# Designing a nanobody against Bacillus licheniformis ClpP2

The starting design is a 123-residue nanobody (VHH) that sits across a patch of strands and helices on ATP-dependent Clp protease proteolytic subunit 2 (ClpP2) from Bacillus licheniformis. All structures and binding outcomes here come from computation, and none has been measured. Residues are numbered sequentially along each chain, without an antibody numbering scheme.

Target sequence: MNTIPYVIEKTAAGERSYDIFSRLLKDRIIMIGSEFNDDLANRVTAQLLFLSAEDNEKDISIYINSPGGSTSAGYAILDTMDYVKPDVRTICVGMAASMGAILLAGGAKGKRYALKNSEIMIHQPLGGVKGQATDMEISAKRIIKLREKIERFFHERTGQPIEKLKADMERDYFMDADEAKAYGVIDAVL

Starting nanobody: QVQLVETGGGLVQAGGSLRLSCVASGGSIDRIRMGWFRQAPGKERDFVAGIQWSNGSTYYQDSVKGRFTISRDNAKNTVYLQMNSLKPEDTAVYYCKATLPINPSRYEFKRVWGRGTLVTVSS

The two are predicted to dock like this:
Amino acid sequence: MNTIPYVIEKTAAGERSYDIFSRLLKDRIIMIGSEFNDDLANRVTAQLLFLSAEDNEKDISIYINSPGGSTSAGYAILDTMDYVKPDVRTICVGMAASMGAILLAGGAKGKRYALKNSEIMIHQPLGGVKGQATDMEISAKRIIKLREKIERFFHERTGQPIEKLKADMERDYFMDADEAKAYGVIDAVL
Amino acid sequence: QVQLVETGGGLVQAGGSLRLSCVASGGSIDRIRMGWFRQAPGKERDFVAGIQWSNGSTYYQDSVKGRFTISRDNAKNTVYLQMNSLKPEDTAVYYCKATLPINPSRYEFKRVWGRGTLVTVSS
């Protein structure tokens, strides 16, 4: 049974009860602990906009433990991270794979982290359209363009050459935290 | 049981070169990546260099880029670390590490370490 823990905060005006995630949000902490989908993207983008409105200078922190998922959901979050004024720190806890690794690398430069037992994975985009004739050709062109976009993104964020990224992401490319730092996906291991 | 054995350590003067070898043995070896770490006295292990087994892609810690080269020989199940322009700061025990898949779809991997080989770089 999944129960969200409550915490009690004592203030000058008395005691206040929060679910743990609402309490963390008060400290400008956003938790991403699931596969990317529209519901996650709506929650995280709303949280980013809310925190930016509350204080447009203090850092926002996103903790990532995710296998990735929907590319449209991932880009909604990534674009919102770039849109809001505060720097967004990204911290991998457990794993950041696929679009999760893109979000991790998309944190403010110098503020991208992983805990020491984390696993990070990058690869070319997955997916496509099922089995309809001409739709397969159109879908392939779109996926190739997405692949090129992701390659340019990681080139910018890691400094790795495009040709190396093409080769590395042809299959699932796994890194632990130290390796991800050396690759340029993160800036420090915590 | 996969076992890793490092060789090639020793004493060398600053500016010199050494080549470390790591031979992997023990049954059928399915691996994803191999690498070198080092541990100076009183410090935690630091990453040095790594190689992805499938495509030979390499990556290095900044402090060794341009001086160290990792390579492999698939036929011999061996990974090499060529260390050039050695500095006293490179003094450490060098460990070979192999990462083997257990369940990649759940991001579960087995990590195997060698016993280490000492590299001492004198002034």

CDR1 places R33 between the target's E119 and E179. CDR2 lies along the target's Y173, where Q52 packs and also hydrogen bonds to the backbone of the next target residue, F174. Nanobody residues N55, S57 and T58 make hydrogen bonds to a helix carrying K164 and D168, and Y59 lies against the target's Y173 and E179.

From CDR3, Y107 and F109 gather around the target's F174, while K97 and R111 form salt bridges with its D176 and E119, respectively. Framework residues F37 and F47 rest on the target helix carrying D178 and A182.

Each design mutates the nanobody and is compared with the reference, the best design up to that point. The starting design is the first reference.

## Design 1: R33I

With R33I in CDR1, predicted affinity falls. The arginine forms salt bridges with the target's E119 and E179, hydrogen bonds to the F174 backbone and packs against F174, M175 and E179. Isoleucine is shorter and uncharged, so it probably leaves those carboxylates without a partner. The mutant cannot be placed reliably, so its own contacts are unknown.

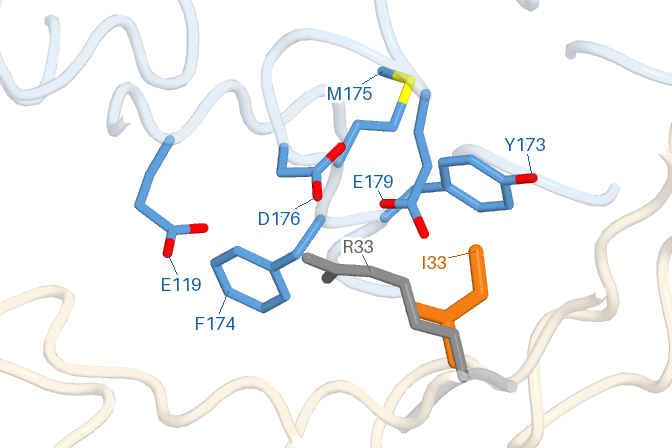
R33I near target residues E119, F174, M175 and E179, with the old side chain in gray, the new one in orange and the target's residues in blue. Only one of the repeated predictions is pictured each time, with dashes for its possible hydrogen bonds; the text follows the consensus of the predictions, so the two can differ.

## Design 2: R33L

R33L is predicted to be severely damaging, and its binding geometry is uncertain. Leucine branches farther from the backbone than isoleucine, but it too lacks the charge and reach to pair with the target's E119 and E179. Together, the two mutations suggest that hydrophobic bulk cannot replace arginine in this acidic spot.

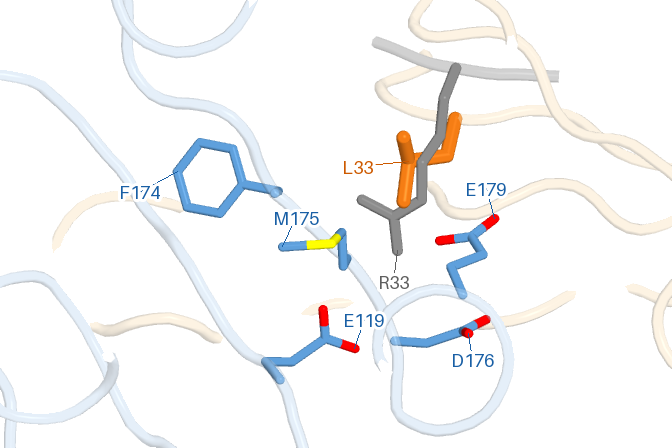
R33L beside the target's E119, F174, M175 and E179.

## Design 3: I32F+S57H+Y107L

Predicted binding is weaker with I32F+S57H+Y107L. In the reference, I32 of CDR1 only grazes the target's F174. S57 of CDR2 hydrogen bonds to K164 and D168 and packs against Y173, and Y107 of CDR3 covers the target's M95, A97, M121 and F174. The mutations enlarge the first two side chains and shrink the third. No dependable arrangement emerges, and the loss cannot be assigned to any one of them.

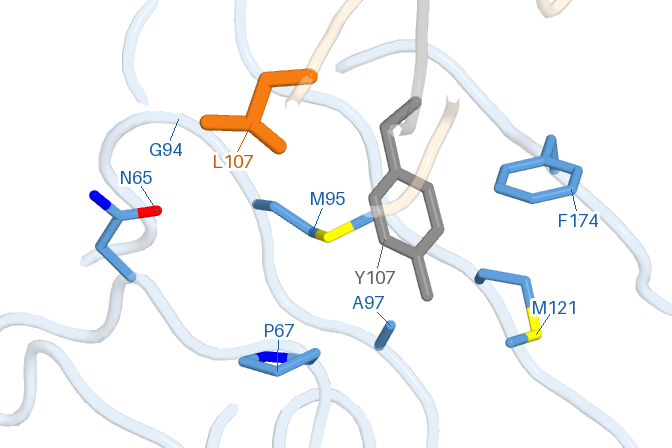
Y107L with target residues including M95, A97, M121 and F174.

## Design 4: F109H

F109H in CDR3 is expected to reduce affinity. The phenylalanine lies against the target's E119 and F174. Histidine keeps a flat ring but is smaller and more polar, which may make it a poorer partner for F174. The model is too uncertain to show where it settles.

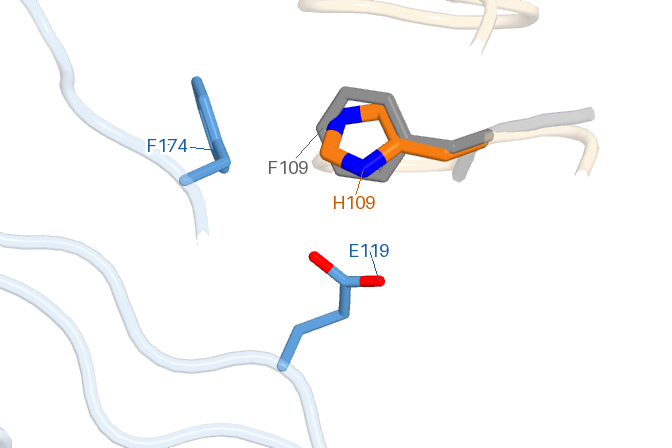
F109H next to the target's E119 and F174.

## Design 5: F109Y

The modelled interface deteriorates sharply with F109Y. Tyrosine adds only a hydroxyl to the ring that packs against the target's E119 and F174. There may be no room for that group, or burying it may be costly, but there is no trustworthy structure to decide between these explanations.

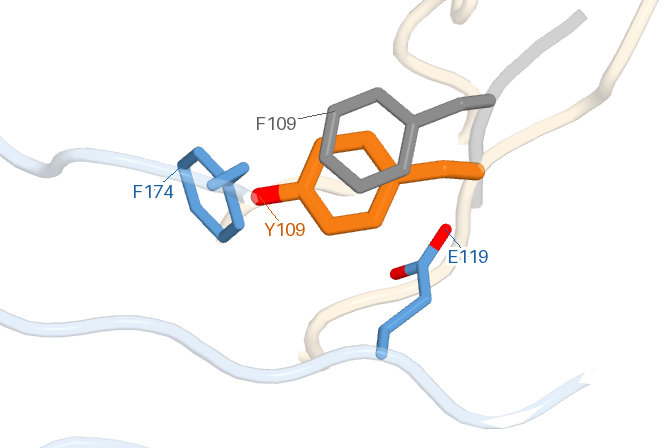
F109Y alongside target residues E119 and F174.

## Design 6: S57M

For S57M in CDR2, predicted affinity falls steeply. The serine hydrogen bonds to the target's K164 and D168, and methionine offers no comparable polar group. Losing that link to the charged helix is a plausible cause, although the mutant's position on the target is unresolved.

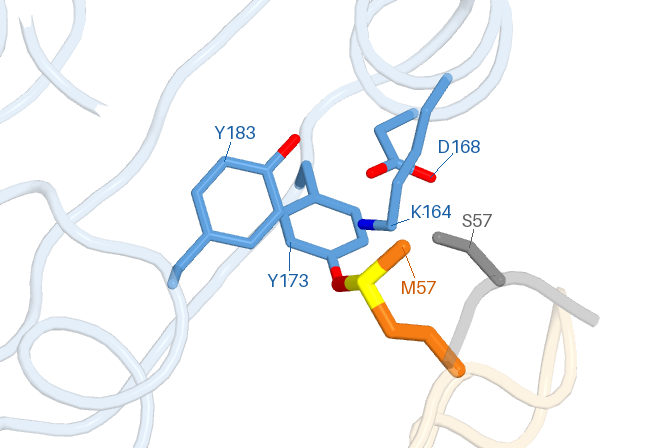
S57M among the target's K164, D168, Y173 and Y183.

## Design 7: Y107K

Y107K in CDR3 is predicted to be damaging. The tyrosine spreads across a hydrophobic patch formed by the target's M95, A97, M121 and F174. A narrow, charged lysine would probably cover less of it, but the model gives no reliable new contacts to confirm that this is the cause.

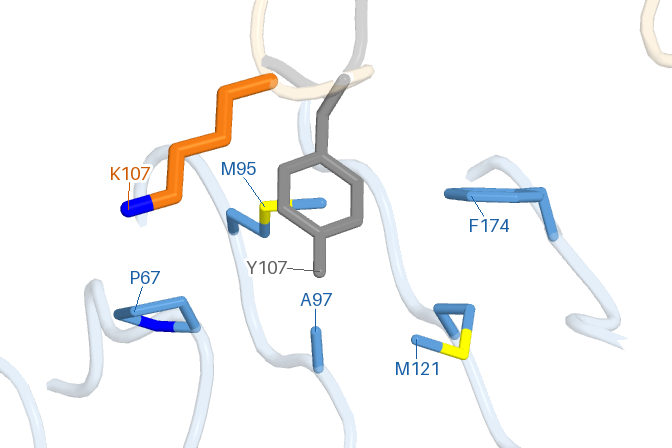
Y107K at the target patch of P67, M95, A97, M121 and F174.

## Design 8: S28T

S28T in CDR1 is predicted to be tolerated, with essentially no change in binding. Neither serine nor threonine keeps a consistent contact with the target, so the extra methyl group appears to have little to act on.

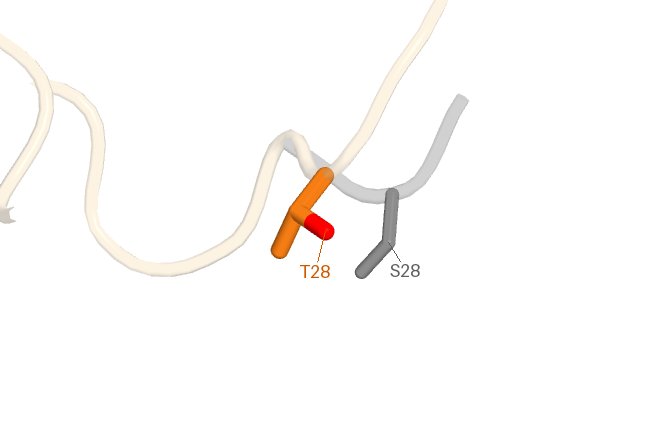
S28T, with the old nanobody laid onto the new pose and no target residue near enough to draw.

## Design 9: F109W

Predicted binding is much weaker with F109W, and the complex cannot be modelled with confidence. The larger indole may not fit where phenylalanine meets the target's E119 and F174. Histidine, tyrosine and tryptophan all fall short here, which suggests that this position depends on the size and nonpolar character of the phenyl ring.

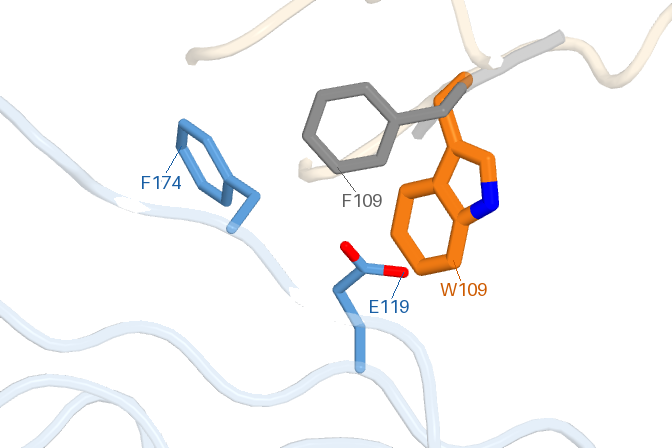
F109W near the target's E119 and F174, with the variant laid onto the earlier design's pose.

## Design 10: R33Y+S57A+Y107L

R33Y+S57A+Y107L is expected to reduce affinity greatly. It removes the charge that pairs with the target's E119 and E179, the hydroxyl that bonds to K164 and D168, and the ring that covers the M95 patch. The resulting placement is unreliable. The single mutations at position 33 make the missing arginine a likely contributor, but the effects are not separated.

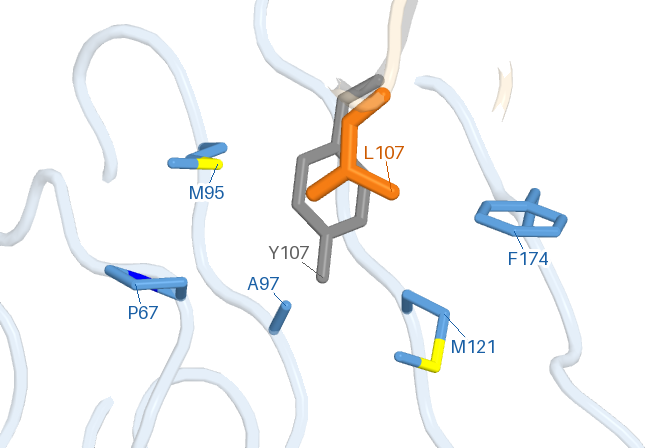
Y107L shown with the target's P67, M95, A97, M121 and F174.

## Design 11: Y59I

With Y59I in CDR2, predicted affinity rises substantially. The tyrosine packs against the target's Y173 and E179. Isoleucine keeps Y173, gives up E179 and instead meets A182 and Y183 on the same helix. A compact, branched side chain seems to suit this hydrophobic corner between strand and helix better than a long ring with a polar tip.

The gain comes even though the nanobody's N55 loses its hydrogen bond to the target's D168, so that bond appears dispensable. This design becomes the reference, and Y59I is carried forward.

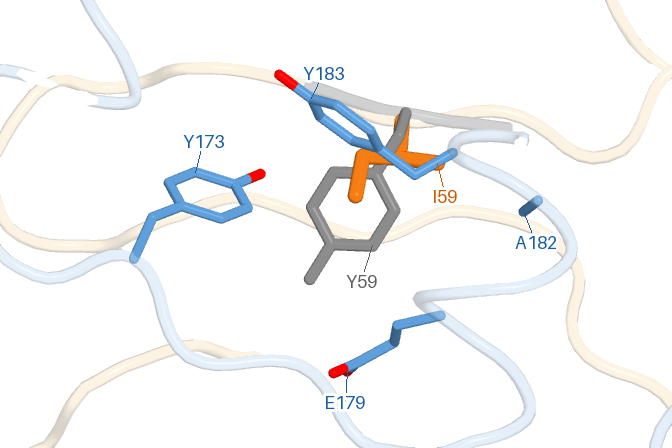
Y59I among target residues Y173, E179, A182 and Y183.

## Design 12: P101M

P101M in CDR3 leaves predicted affinity about the same. The proline has no lasting contact with the target, whereas methionine reaches F174. The added packing brings no clear benefit, perhaps because removing proline also loosens the loop. The reference still carries Y59I alone.

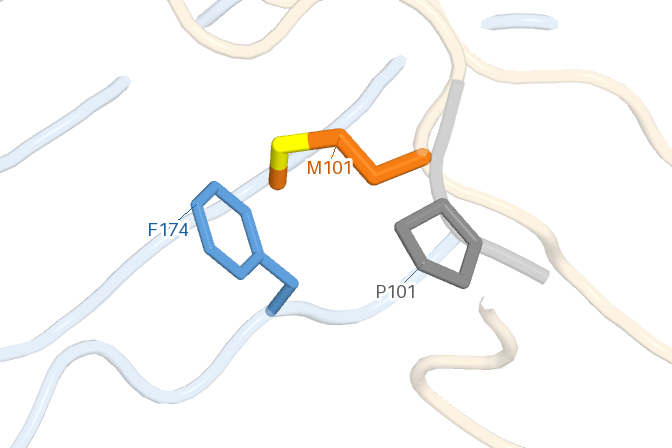
P101M beside the target's F174.

## Design 13: S57I

The modelled interface deteriorates with S57I. Serine's hydrogen bonds to the target's K164 and D168 give way to packing against D168 and Y173, and the nanobody's R33 loses its hydrogen bond to the F174 backbone. As with methionine, a nonpolar side chain seems a poor match for the charged face of this helix. The mutation is not kept.

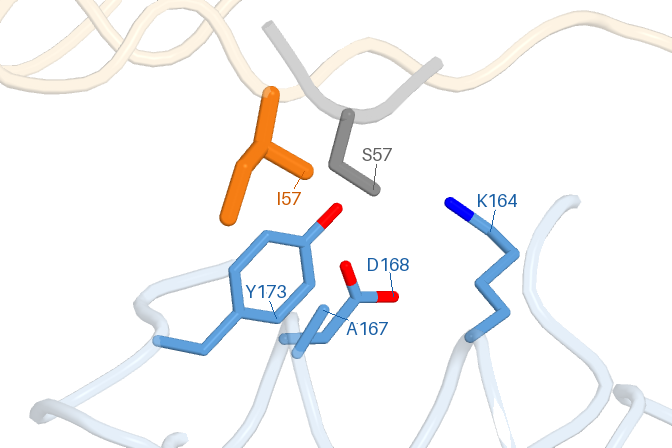
S57I with the target's K164, A167, D168 and Y173.

## Design 14: S54D+P101M+Y107R

S54D+P101M+Y107R is predicted to be advantageous. Position 54 in CDR2 makes no persistent target contact as either serine or aspartate. M101 again packs against the target's F174, while R107 keeps M95 but gives up the tyrosine's contacts with A97, M121 and F174. The nanobody's I59 also gains packing against the target's M175.

Methionine may compensate at F174 for the departing tyrosine, but the contacts do not fully explain the gain. P101M was neutral alone and the other two mutations are not isolated, so the credit belongs to the combination. All three join Y59I in the new reference.

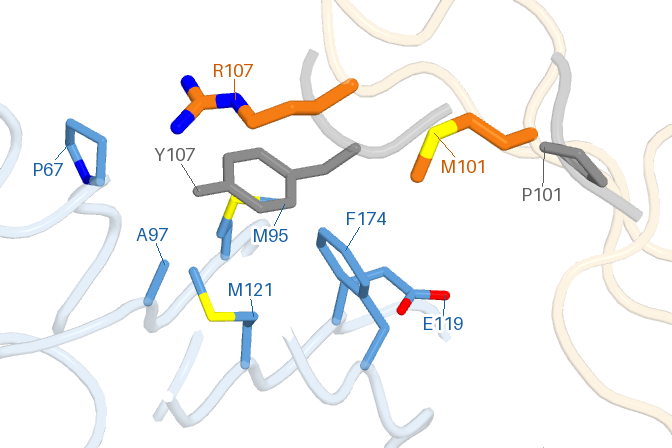
Y107R and P101M near target residues including M95, A97, M121 and F174.

## Design 15: R33V+N55L+R111E

Predicted affinity drops heavily with R33V+N55L+R111E. In the reference, R33 pairs with the target's E119 and E179, R111 of CDR3 also pairs with E119, and N55 of CDR2 merely brushes A167. The mutations strip E119 of its positive partners and could put a negative charge beside it. That is a likely cause, though the mutant has no well-defined placement and the individual effects are unknown. The reference stands.

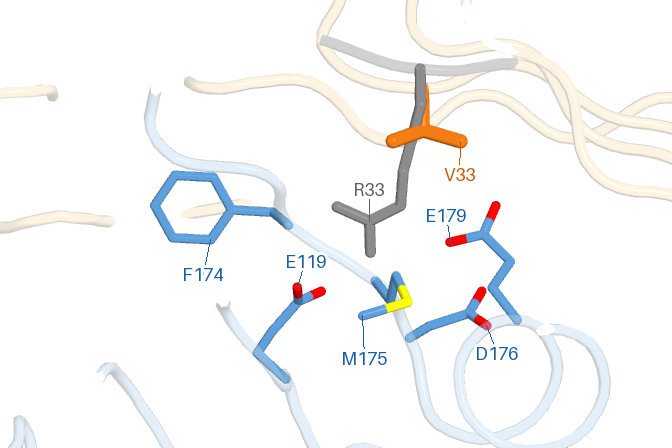
R33V near the target's E119, F174, M175 and E179, with the variant laid onto the earlier design's pose.

## Design 16: S57R

S57R is predicted to be tolerated, with no clear gain or loss. In place of serine's hydrogen bonds, arginine forms a salt bridge with the target's D168 and packs against Y173, but it also brings a positive charge close to K164. These effects may roughly cancel. Since the longer arginine is accommodated, the losses with methionine and isoleucine probably reflect polarity more than size. The reference keeps serine.

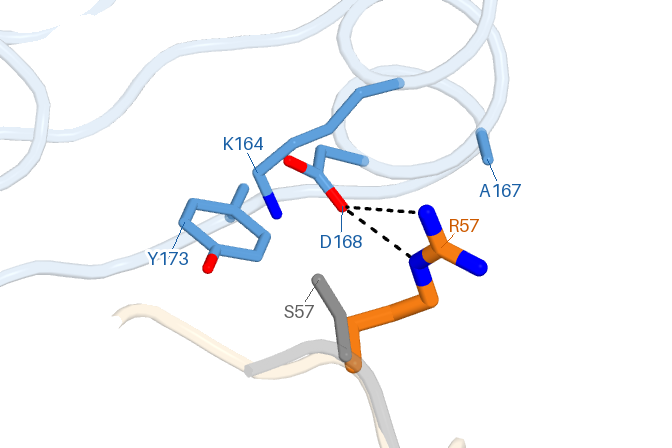
S57R near target residues K164, A167, D168 and Y173.

## Design 17: I59Y+S105D+F109R

I59Y+S105D+F109R makes predicted binding far weaker and leaves the nanobody's orientation in doubt. It removes the isoleucine that packs against the target's Y173, M175, A182 and Y183, along with the phenyl ring against E119 and F174. S105 of CDR3 has no regular target contact to lose. Earlier designs point to both positions 59 and 109 as likely contributors, but this combination cannot apportion the loss. None of its mutations is kept.

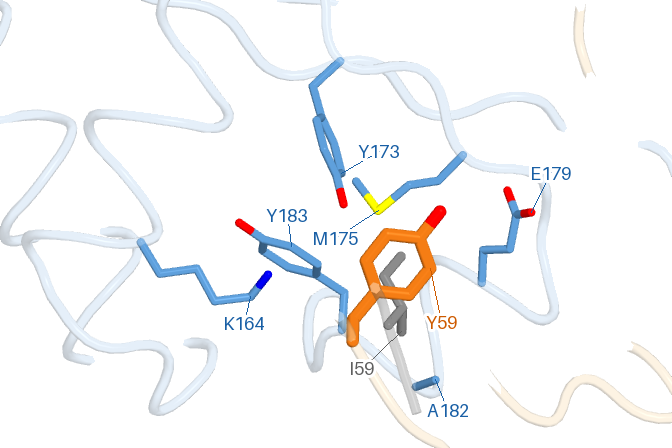
I59Y with target residues including Y173, M175, A182 and Y183.

## The best design

Design 14 is the best overall, carrying S54D+Y59I+P101M+Y107R relative to the start. Its predicted binding is much stronger than the starting design's, although confidence in the modelled interface is only moderate.

Final nanobody: QVQLVETGGGLVQAGGSLRLSCVASGGSIDRIRMGWFRQAPGKERDFVAGIQWDNGSTIYQDSVKGRFTISRDNAKNTVYLQMNSLKPEDTAVYYCKATLMINPSRREFKRVWGRGTLVTVSS

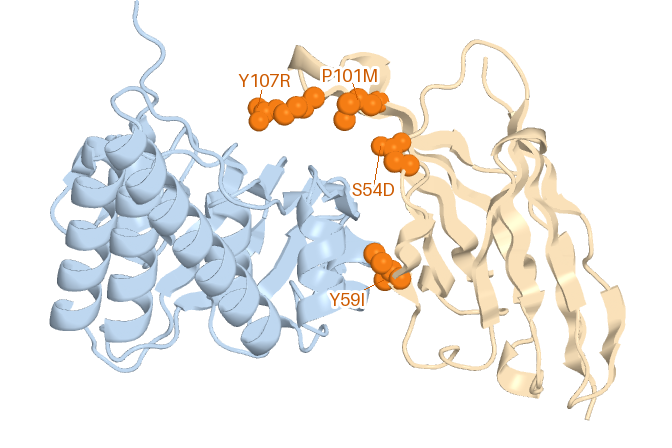
The whole final complex, with the target in pale blue, the nanobody in pale orange and the side chains that differ from the start as orange spheres.

## What this target wants from a binder

The predictions favor positive charge facing the target's acidic residues. The clearest case is arginine at nanobody position 33, between E119 and E179. R111 and K97 add salt bridges to the target's E119 and D176, though neither is tested alone.

They also favor well-fitted nonpolar side chains: isoleucine at position 59, against the target's Y173, M175, A182 and Y183, and phenylalanine at 109, against E119 and F174. Position 57 prefers a side chain that can make polar contacts with the target's K164 or D168, with serine and arginine about equal. The nanobody's F37, F47, Q52 and T58 also contribute contacts in the final model but are never varied.

Nanobody positions 28 and 101 tolerate the substitutions tried. Position 107 can do without its aromatic ring, but arginine there is supported only alongside S54D and P101M, and lysine alone is predicted to weaken binding.

The predictions argue against aliphatic replacements for R33, nonpolar side chains at 57, tyrosine at 59, and larger or more polar rings at 109.